The target is a bacterial nucleotidyltransferase substrate binding protein of the HI0074 family, from Pseudomonadota. Our site combines helices and loops, with small and aliphatic side chains lying alongside several basic ones.

Here is the target: MTDHNPLATALWEAGRHLATLESALQDWHAAPPANLLELETDPETLRILDQLLFRFSKLQDALGSRLVPATLAALSEPFEDWPMIDRLNRLEKLGFIDVDNWLGWREIRNRLAHEYPEQPETRFAAIESAIAAAADLAAAYRAWRAKLKPSPCSDKSSDE

And here is our starting minibinder, 64 residues long: QYVYTAEQYDALYDEKEAQGVTYEDLGVKVEVYIEEDENGEVIEIIQVFTYPDGEEKTVRLNLQ

The predicted pose of the binder on its target:
Amino acid sequence: MTDHNPLATALWEAGRHLATLESALQDWHAAPPANLLELETDPETLRILDQLLFRFSKLQDALGSRLVPATLAALSEPFEDWPMIDRLNRLEKLGFIDVDNWLGWREIRNRLAHEYPEQPETRFAAIESAIAAAADLAAAYRAWRAKLKPSPCSDKSSDE
Amino acid sequence: QYVYTAEQYDALYDEKEAQGVTYEDLGVKVEVYIEEDENGEVIEIIQVFTYPDGEEKTVRLNLQ
Repeated sequence: MTDHNPLATALWEAGRHLATLESALQDWHAAPPANLLELETDPETLRILDQLLFRFSKLQDALGSRLVPATLAALSEPFEDWPMIDRLNRLEKLGFIDVDNWLGWREIRNRLAHEYPEQPETRFAAIESAIAAAADLAAAYRAWRAKLKPSPCSDKSSDE
Repeated sequence: QYVYTAEQYDALYDEKEAQGVTYEDLGVKVEVYIEEDENGEVIEIIQVFTYPDGEEKTVRLNLQ
């Protein structure tokens, strides 16, 4: 009754971030602001956005630092000395991720950390892009986890 | 034209892994699956190796 296995741990940690991220996505979409002014004058929606962006970042970190190496280890890949891009390219070949999407999510996260938007419409559009990216990241993790589950009963032959 | 046994492929991988040789380079497919309990917690990890002659080998790690 230990959970020392890297893959089991990585899936558990990512799952925690996913649950909170999806809850925040649901809350955002229940009453999305129409523009930056509506967002900035609604403290409740600002708190929803803050949680959403935080969990977008945390899920991305959990995938990169834990799930990527844990999945490769479980597949007996000799990844330990590979740079990150080679790890990602291998996982893409195996059908777990899209590398261009991954790199795009990382760029969005970096912009959110350092963005100084001059114009309100540009700043609101960046927020909307981050919301869409967070939903895409959530879906990508769900697909990754689904790929680790056996197919439904699809036995081509059965003597029973 | 020579097809090795599963044990020979595994030994070849062990010998060459430090040189960056993958199971795929040797023609061996590796898949991994999880088994979950009713709460969604992972209770078993399952590796499936498919060798060039079509033989399958399954390795199970029980986490409970």

The binder's first strand lies against target Leu11, Ala74, Leu75 and Leu148, while its Glu24 and Glu36 pair with target arginines and lysines. Every structure and every shift in binding that follows is a computer prediction, with no measurement behind it. Each variant changes the best binder so far, which we call the baseline.

## Variant 1: Phe49

We begin in the second strand with Phe49→Glu, which is expected to reduce affinity sharply. The phenylalanine only grazes target Ser76, yet with glutamate the binder cannot be placed reliably. So light a contact hardly explains the loss; perhaps the charge disturbs the binder's own structure.

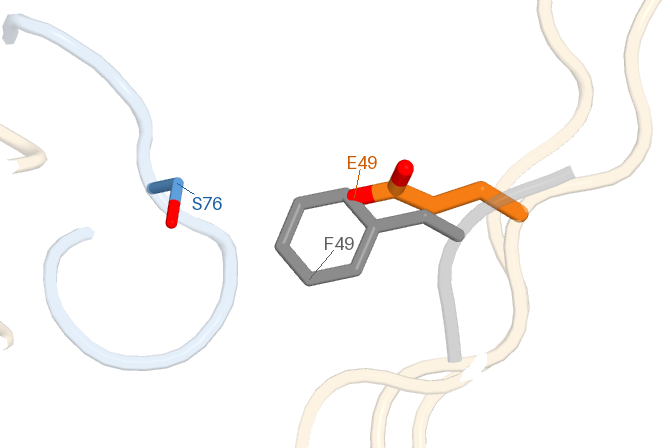
Phe49→Glu beside target Ser76, overlaid on the baseline pose, with the old side chain gray, the new one orange and target residues blue. Throughout, dashed lines are the polar contacts of just the one model drawn; the text follows the consensus of the predictions, so the two can differ.

## Variant 2: Gln64

With Gln64→Ser, at the binder's C terminus, the modelled interaction gets weaker. The glutamine has no lasting partner on the target, and the serine variant's position is uncertain, so the contacts offer no explanation.

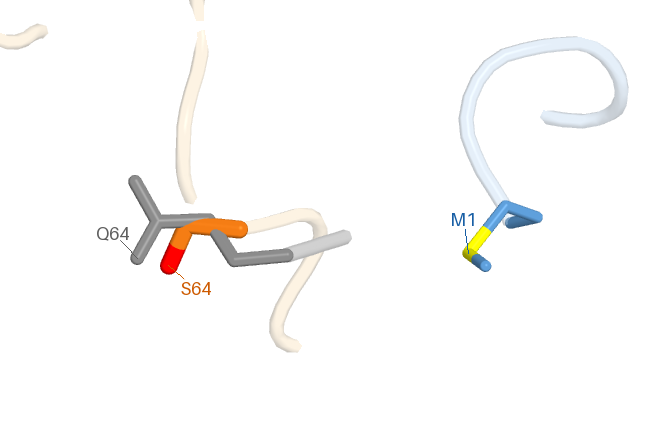
Gln64→Ser, shown with target Met1.

## Variant 3: Glu17 and Gln64

Glu17→Asp/Gln64→Tyr comes out far behind in the prediction. Glu17, in the binder's helix, sits near the like charge of target Glu80, and aspartate shortens the side chain while keeping that charge. Tyrosine adds bulk at the unengaged terminus. No dependable complex emerges, and we cannot separate the two effects.

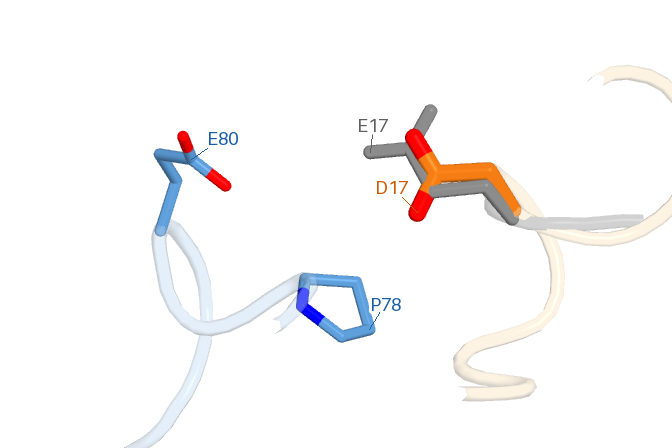
Glu17→Asp on the baseline pose, with target Pro78 and Glu80.

## Variant 4: Val42

The Val42→Met variant is predicted to bind much more weakly. Valine, in a binder loop, rests against target Ala8. The variant has no clear docking arrangement, but one reading is that this spot suits a compact side chain and leaves little room for methionine.

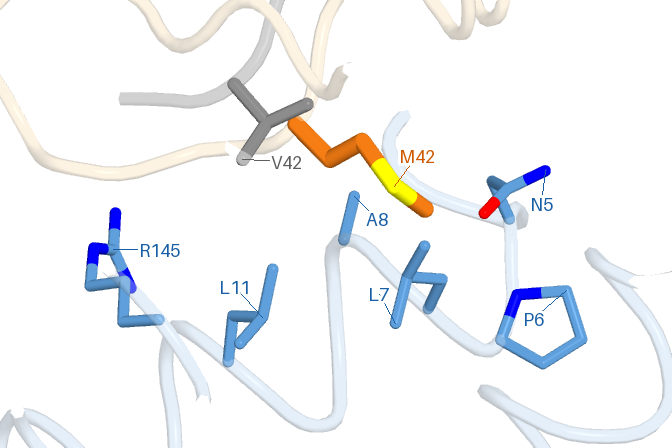
Val42→Met on the baseline pose, among target residues including Asn5, Leu7, Ala8 and Leu11.

## Variant 5: Thr22

Next is Thr22→Trp, which is inferior by the score. This loop threonine sits against target Pro78. Aromatic rings often stack well on proline, but here the binder's placement becomes doubtful, possibly because the loop cannot accommodate so large a ring.

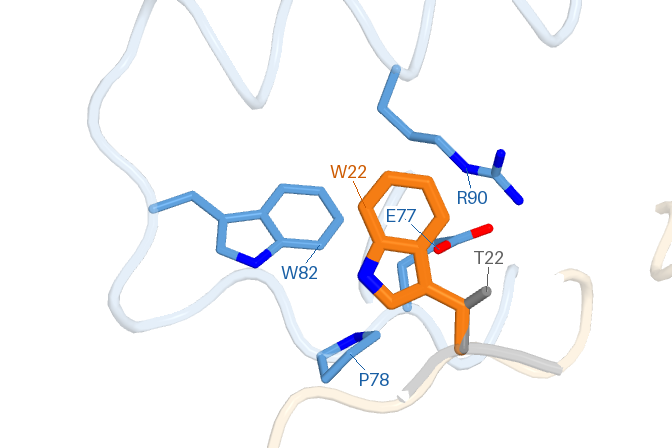
Thr22→Trp with target Glu77, Pro78, Trp82 and Arg90.

## Variant 6: Phe49

Phe49→His is expected to enhance affinity, and it becomes our baseline. Histidine gives up the faint touch on target Ser76 and finds no steady partner. Elsewhere, though, binder Ile34 now meets target Lys149, and binder Leu61 meets target Ala74. The benefit may therefore be indirect, through how the binder's sheet settles.

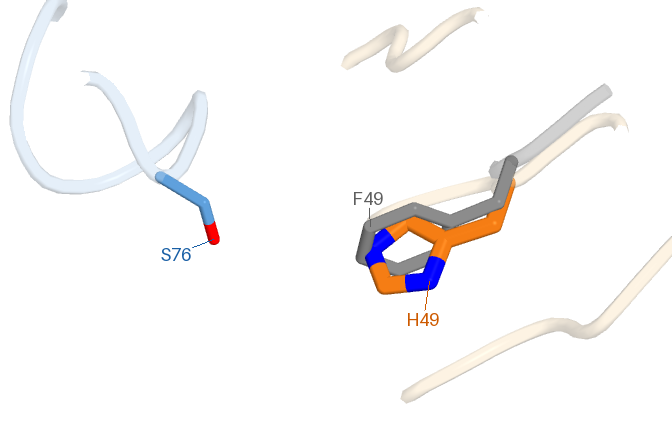
Phe49→His beside target Ser76.

## Variant 7: Ile34 and Glu41

With Ile34→Val/Glu41→Met, the modelled interaction gets far weaker. Ile34, in the binder's first strand, nestles among target Leu11, Arg145, Leu148 and Lys149, with a backbone hydrogen bond to Leu148. Binder Glu41, in a loop, merely brushes target Trp12. Valine's missing carbon might loosen the packing, but the variant's pose is unresolved and either change could be responsible.

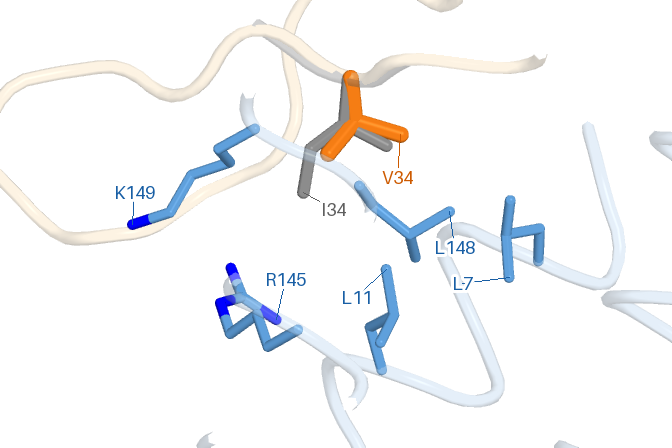
Ile34→Val on the baseline pose, with target Leu7, Leu11, Arg145, Leu148 and Lys149.

## Variant 8: Tyr33

One residue back along that strand, Tyr33→Lys is greatly inferior by the score. Tyrosine lies against target Pro150, while the lysine variant finds no convincing fit. A flexible, charged chain is probably a poor substitute for the ring, especially facing a target segment that carries Lys147 and Lys149.

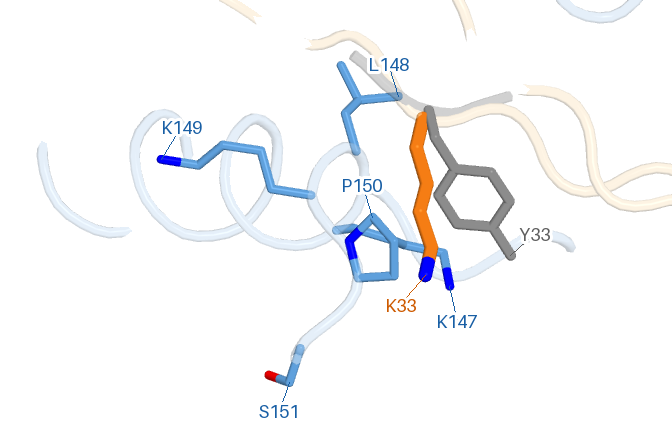
Tyr33→Lys on the baseline pose, along target Lys147 through Ser151.

## Variant 9: Glu36

Glu36→Ile is expected to reduce affinity substantially. From the first strand, the glutamate forms salt bridges with target Arg145 and Lys149 and also leans on that lysine. Isoleucine cannot pair with either charge, which plausibly explains why the complex loses its definition.

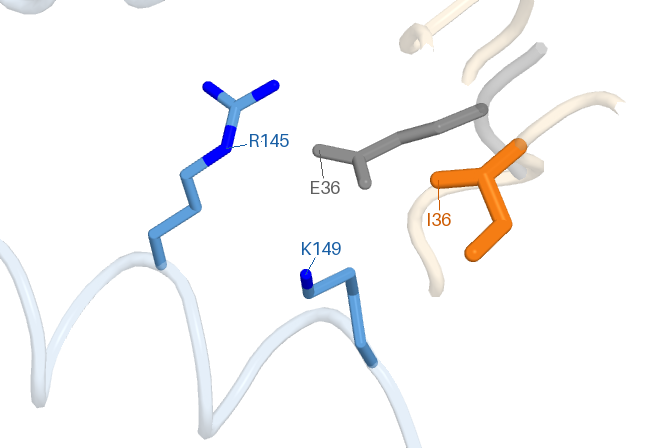
Glu36→Ile on the baseline pose, facing target Arg145 and Lys149.

## Variant 10: Asn62

The Asn62→Asp variant is predicted to bind more tightly, so Asp62 joins His49 in the baseline. In the binder's terminal loop, asparagine only skims target Asn5, whereas aspartate hydrogen-bonds to it through its backbone. The new side chain may help by positioning the loop, since it forms no salt bridge with the target.

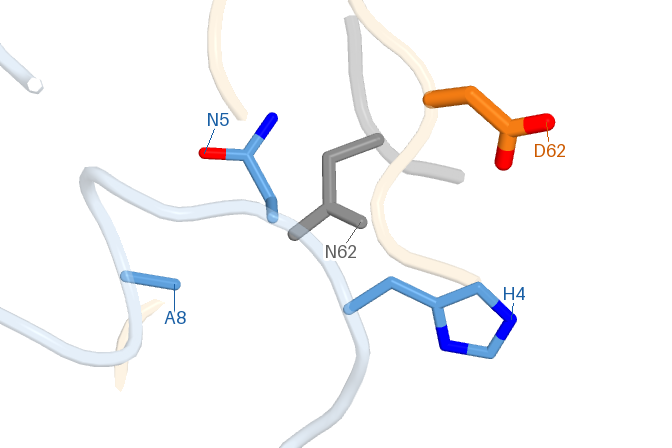
Asn62→Asp with target His4, Asn5 and Ala8.

## Variant 11: Tyr13 and Ile34

Tyr13→Gln/Ile34→Met comes out a long way behind in the prediction. Tyr13 reaches from the binder's helix to hydrogen-bond with the backbone of target Ser76, and binder Ile34 fits against target Leu11 and Leu148. Glutamine has less reach, and methionine lacks isoleucine's branched shape. Both could matter, and we have no trustworthy structure to divide the blame.

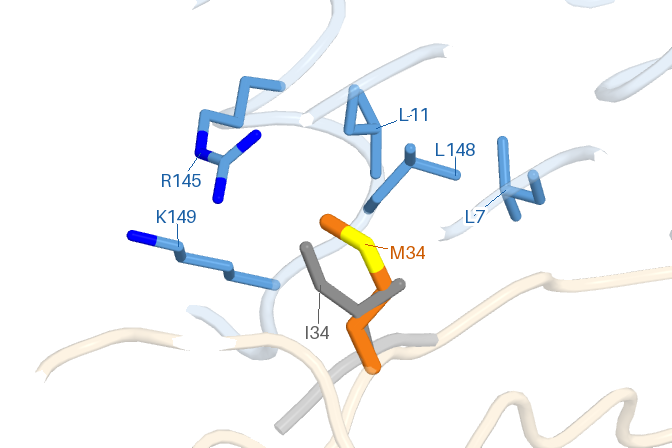
Ile34→Met on the baseline pose, with target Leu7, Leu11, Arg145, Leu148 and Lys149.

## Variant 12: Glu17 and Asp62

For Glu17→Asp/Asp62→Gln, predicted binding is much weaker. Binder Glu17 now has only glancing contact with target Pro78, while binder Asp62 supplies the bond to target Asn5. The variant's orientation is unclear. Losing the helpful aspartate may contribute, and Asp17 has now featured in two heavy losses, though never alone.

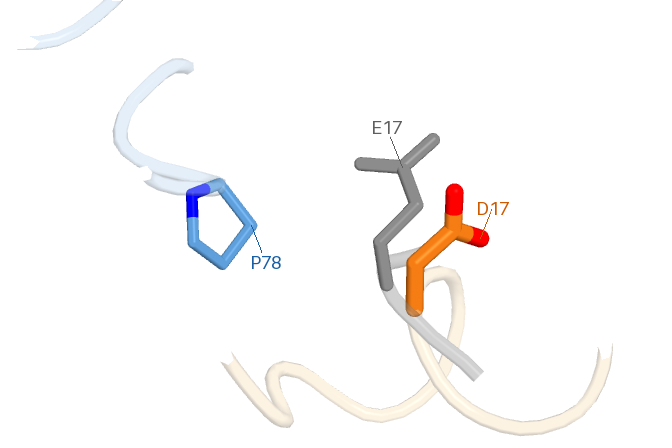
Glu17→Asp on the baseline pose, near target Pro78.

## Variant 13: His49 and Arg60

His49→Phe/Arg60→Pro comes out ahead in the prediction. The restored phenylalanine again grazes target Ser76, where histidine made no steady contact. Neither arginine nor proline, in the third strand, engages the target, and binder Ile34 loses its contact with target Arg145, so the contacts do not explain the gain.

Since histidine beat phenylalanine earlier, it is tempting to credit proline, but the background differs and proline is not tested alone. The new baseline carries Phe49, Pro60 and Asp62.

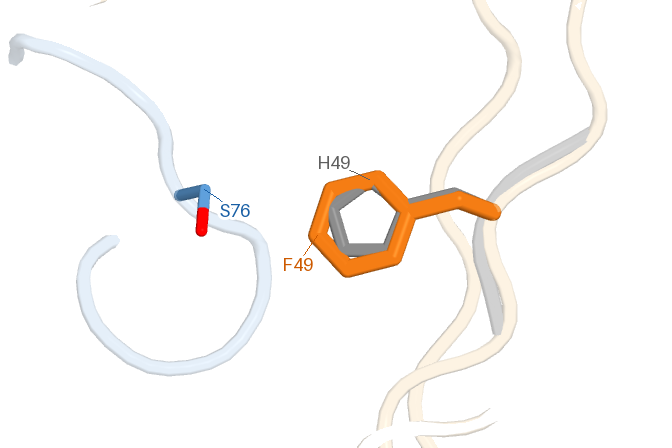
His49→Phe beside target Ser76.

## Variant 14: Gln47 and Leu63

The modelled interaction gets much weaker with Gln47→Tyr/Leu63→His. Gln47, in the binder's second strand, hydrogen-bonds to target Ser76 and the backbone of target Ala74. Binder Leu63 lightly touches the target's N-terminal region. Tyrosine probably cannot reproduce the amide's bonding geometry, although with paired changes and no settled pose, that remains an inference.

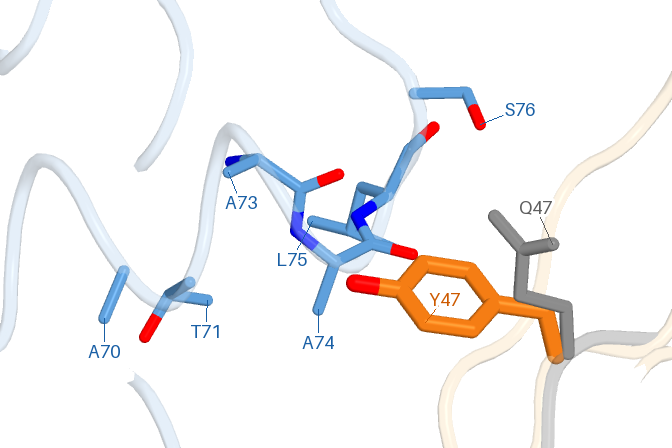
Gln47→Tyr on the baseline pose, near target residues including Ala74, Leu75 and Ser76.

## Variant 15: Thr22 and Ile34

Thr22→Asp/Ile34→Val is far inferior by the score. Aspartate stays against target Pro78 and gains a salt bridge to target Arg90, but also approaches the negative charge of target Glu77. Valine keeps the backbone bond and the packing with target Leu11 and Leu148, while losing Lys149. Binder Glu24 gains packing against target Lys93. Repulsion and thinner packing at position 34 may outweigh those additions.

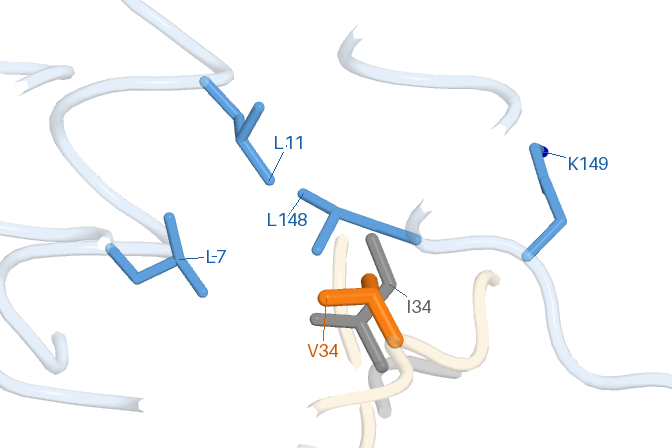
Ile34→Val with target Leu7, Leu11, Leu148 and Lys149.

## Variant 16: Tyr13

Tyr13→Met is expected to reduce affinity. Methionine has no hydroxyl to offer the backbone of target Ser76, and it makes no lasting contact of its own. Binder Tyr33 picks up contact with target Leu148, apparently too little to make up for the lost hydrogen bond.

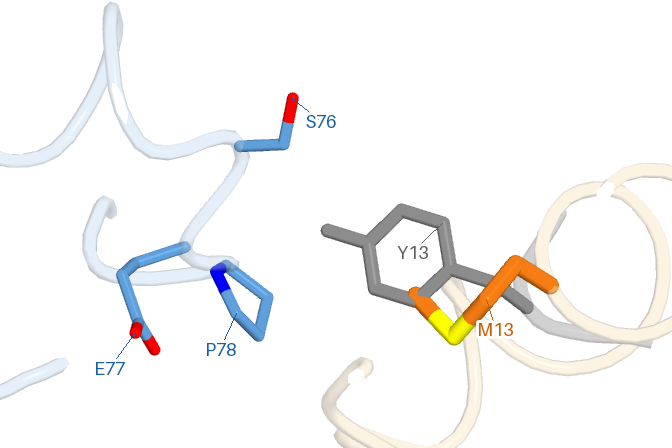
Tyr13→Met with target Ser76, Glu77 and Pro78.

## Variant 17: Thr22

On its own, Thr22→Asp comes out behind in the prediction. Again it keeps contact with target Pro78, pairs with Arg90 and sits close to Glu77. Repulsion, or the cost of stripping water from a charge, may exceed what the salt bridge returns. The loss is smaller than in variant 15, suggesting that valine added a penalty there.

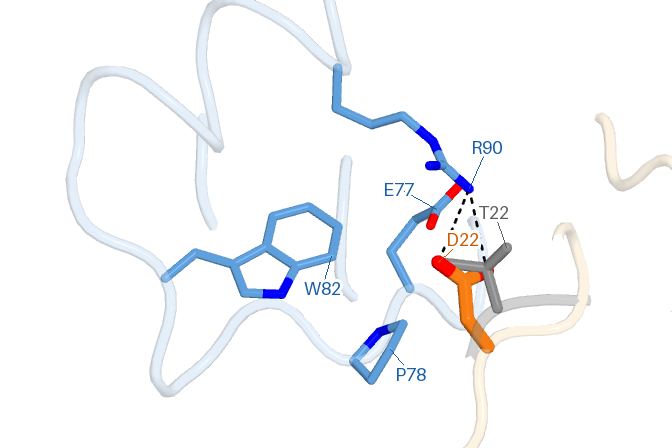
Thr22→Asp with target Glu77, Pro78, Trp82 and Arg90.

## Variant 18: Tyr13

With Tyr13→Leu, the design is predicted to bind more weakly. Like methionine, leucine forfeits the hydrogen bond to target Ser76 and puts nothing in its place. Hydrophobic bulk alone seems insufficient at this helix position.

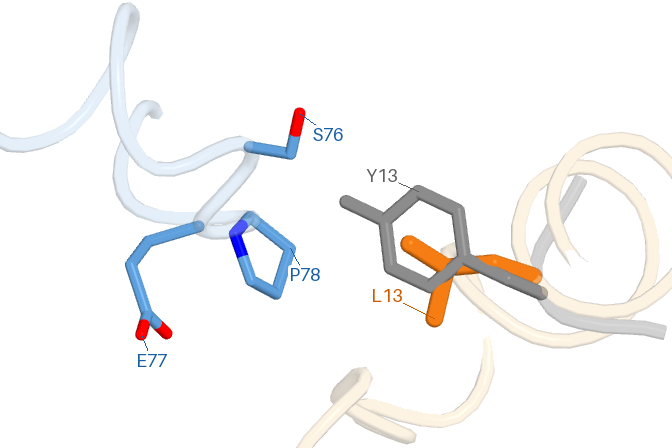
Tyr13→Leu with target Ser76, Glu77 and Pro78.

## Variant 19: Ile34

Ile34→Leu makes the modelled interaction weaker. Leucine preserves the backbone bond and the packing with target Leu11 and Leu148, but trades target Lys149 for Arg145. These side chains are isomers, so the preference probably reflects shape, or isoleucine's greater tendency to form a strand.

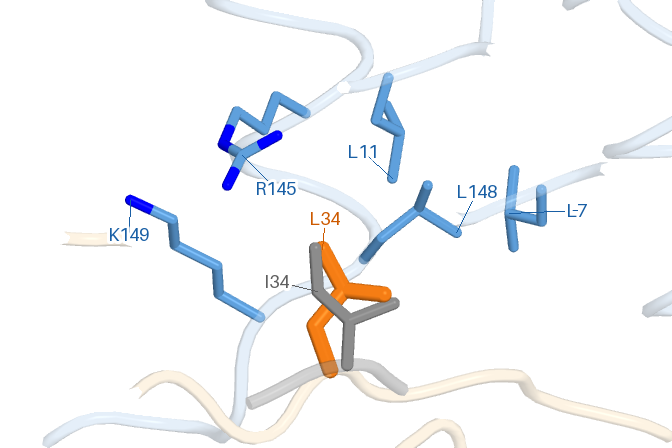
Ile34→Leu with target Leu7, Leu11, Arg145, Leu148 and Lys149.

## What the target asks of a binder

Our best design is variant 13: QYVYTAEQYDALYDEKEAQGVTYEDLGVKVEVYIEEDENGEVIEIIQVFTYPDGEEKTVPLDLQ

It differs from the start only by Arg60→Pro/Asn62→Asp, yet it is predicted to bind far more tightly, with a confidently modelled interface. Binder Leu61 now rests on target Ala74, and binder Gln64 shares a backbone hydrogen bond with target Asp3. The earlier bond between binder Asp62 and target Asn5 is no longer evident.

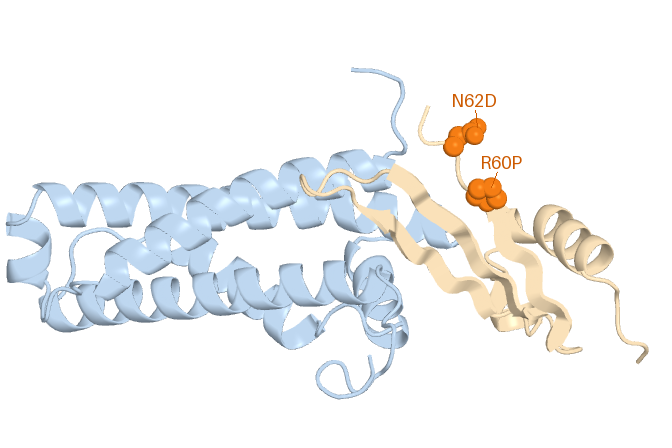
The final complex, with the target pale blue, the binder pale orange and the changed side chains, Pro60 and Asp62, as orange spheres.

So what do the predictions favor? At the center is a hydrophobic binder strand. Its Val30 and Val32 cover target Leu75, its Tyr33 lays a ring on target Pro150, and its Ile34 fits against target Leu11 and Leu148, bonding to the latter's backbone. Acidic residues flank this patch: binder Glu36 pairs with target Arg145 and Lys149, and binder Glu24, never varied here, with target Arg90 and Lys93. Binder Tyr13 and Gln47 supply hydrogen bonds around target Ser76.

The predictions also favor compact, uncharged side chains at binder positions 22 and 42, and aspartate at 62, accompanied in the best design by proline at 60. They argue against glutamate at 49, serine at 64, lysine at 33, reshaping Ile34, and removing the hydroxyl at 13 or the charge at 36. And they disfavor adding an acid at 22, where a new salt bridge comes with a like charge next door.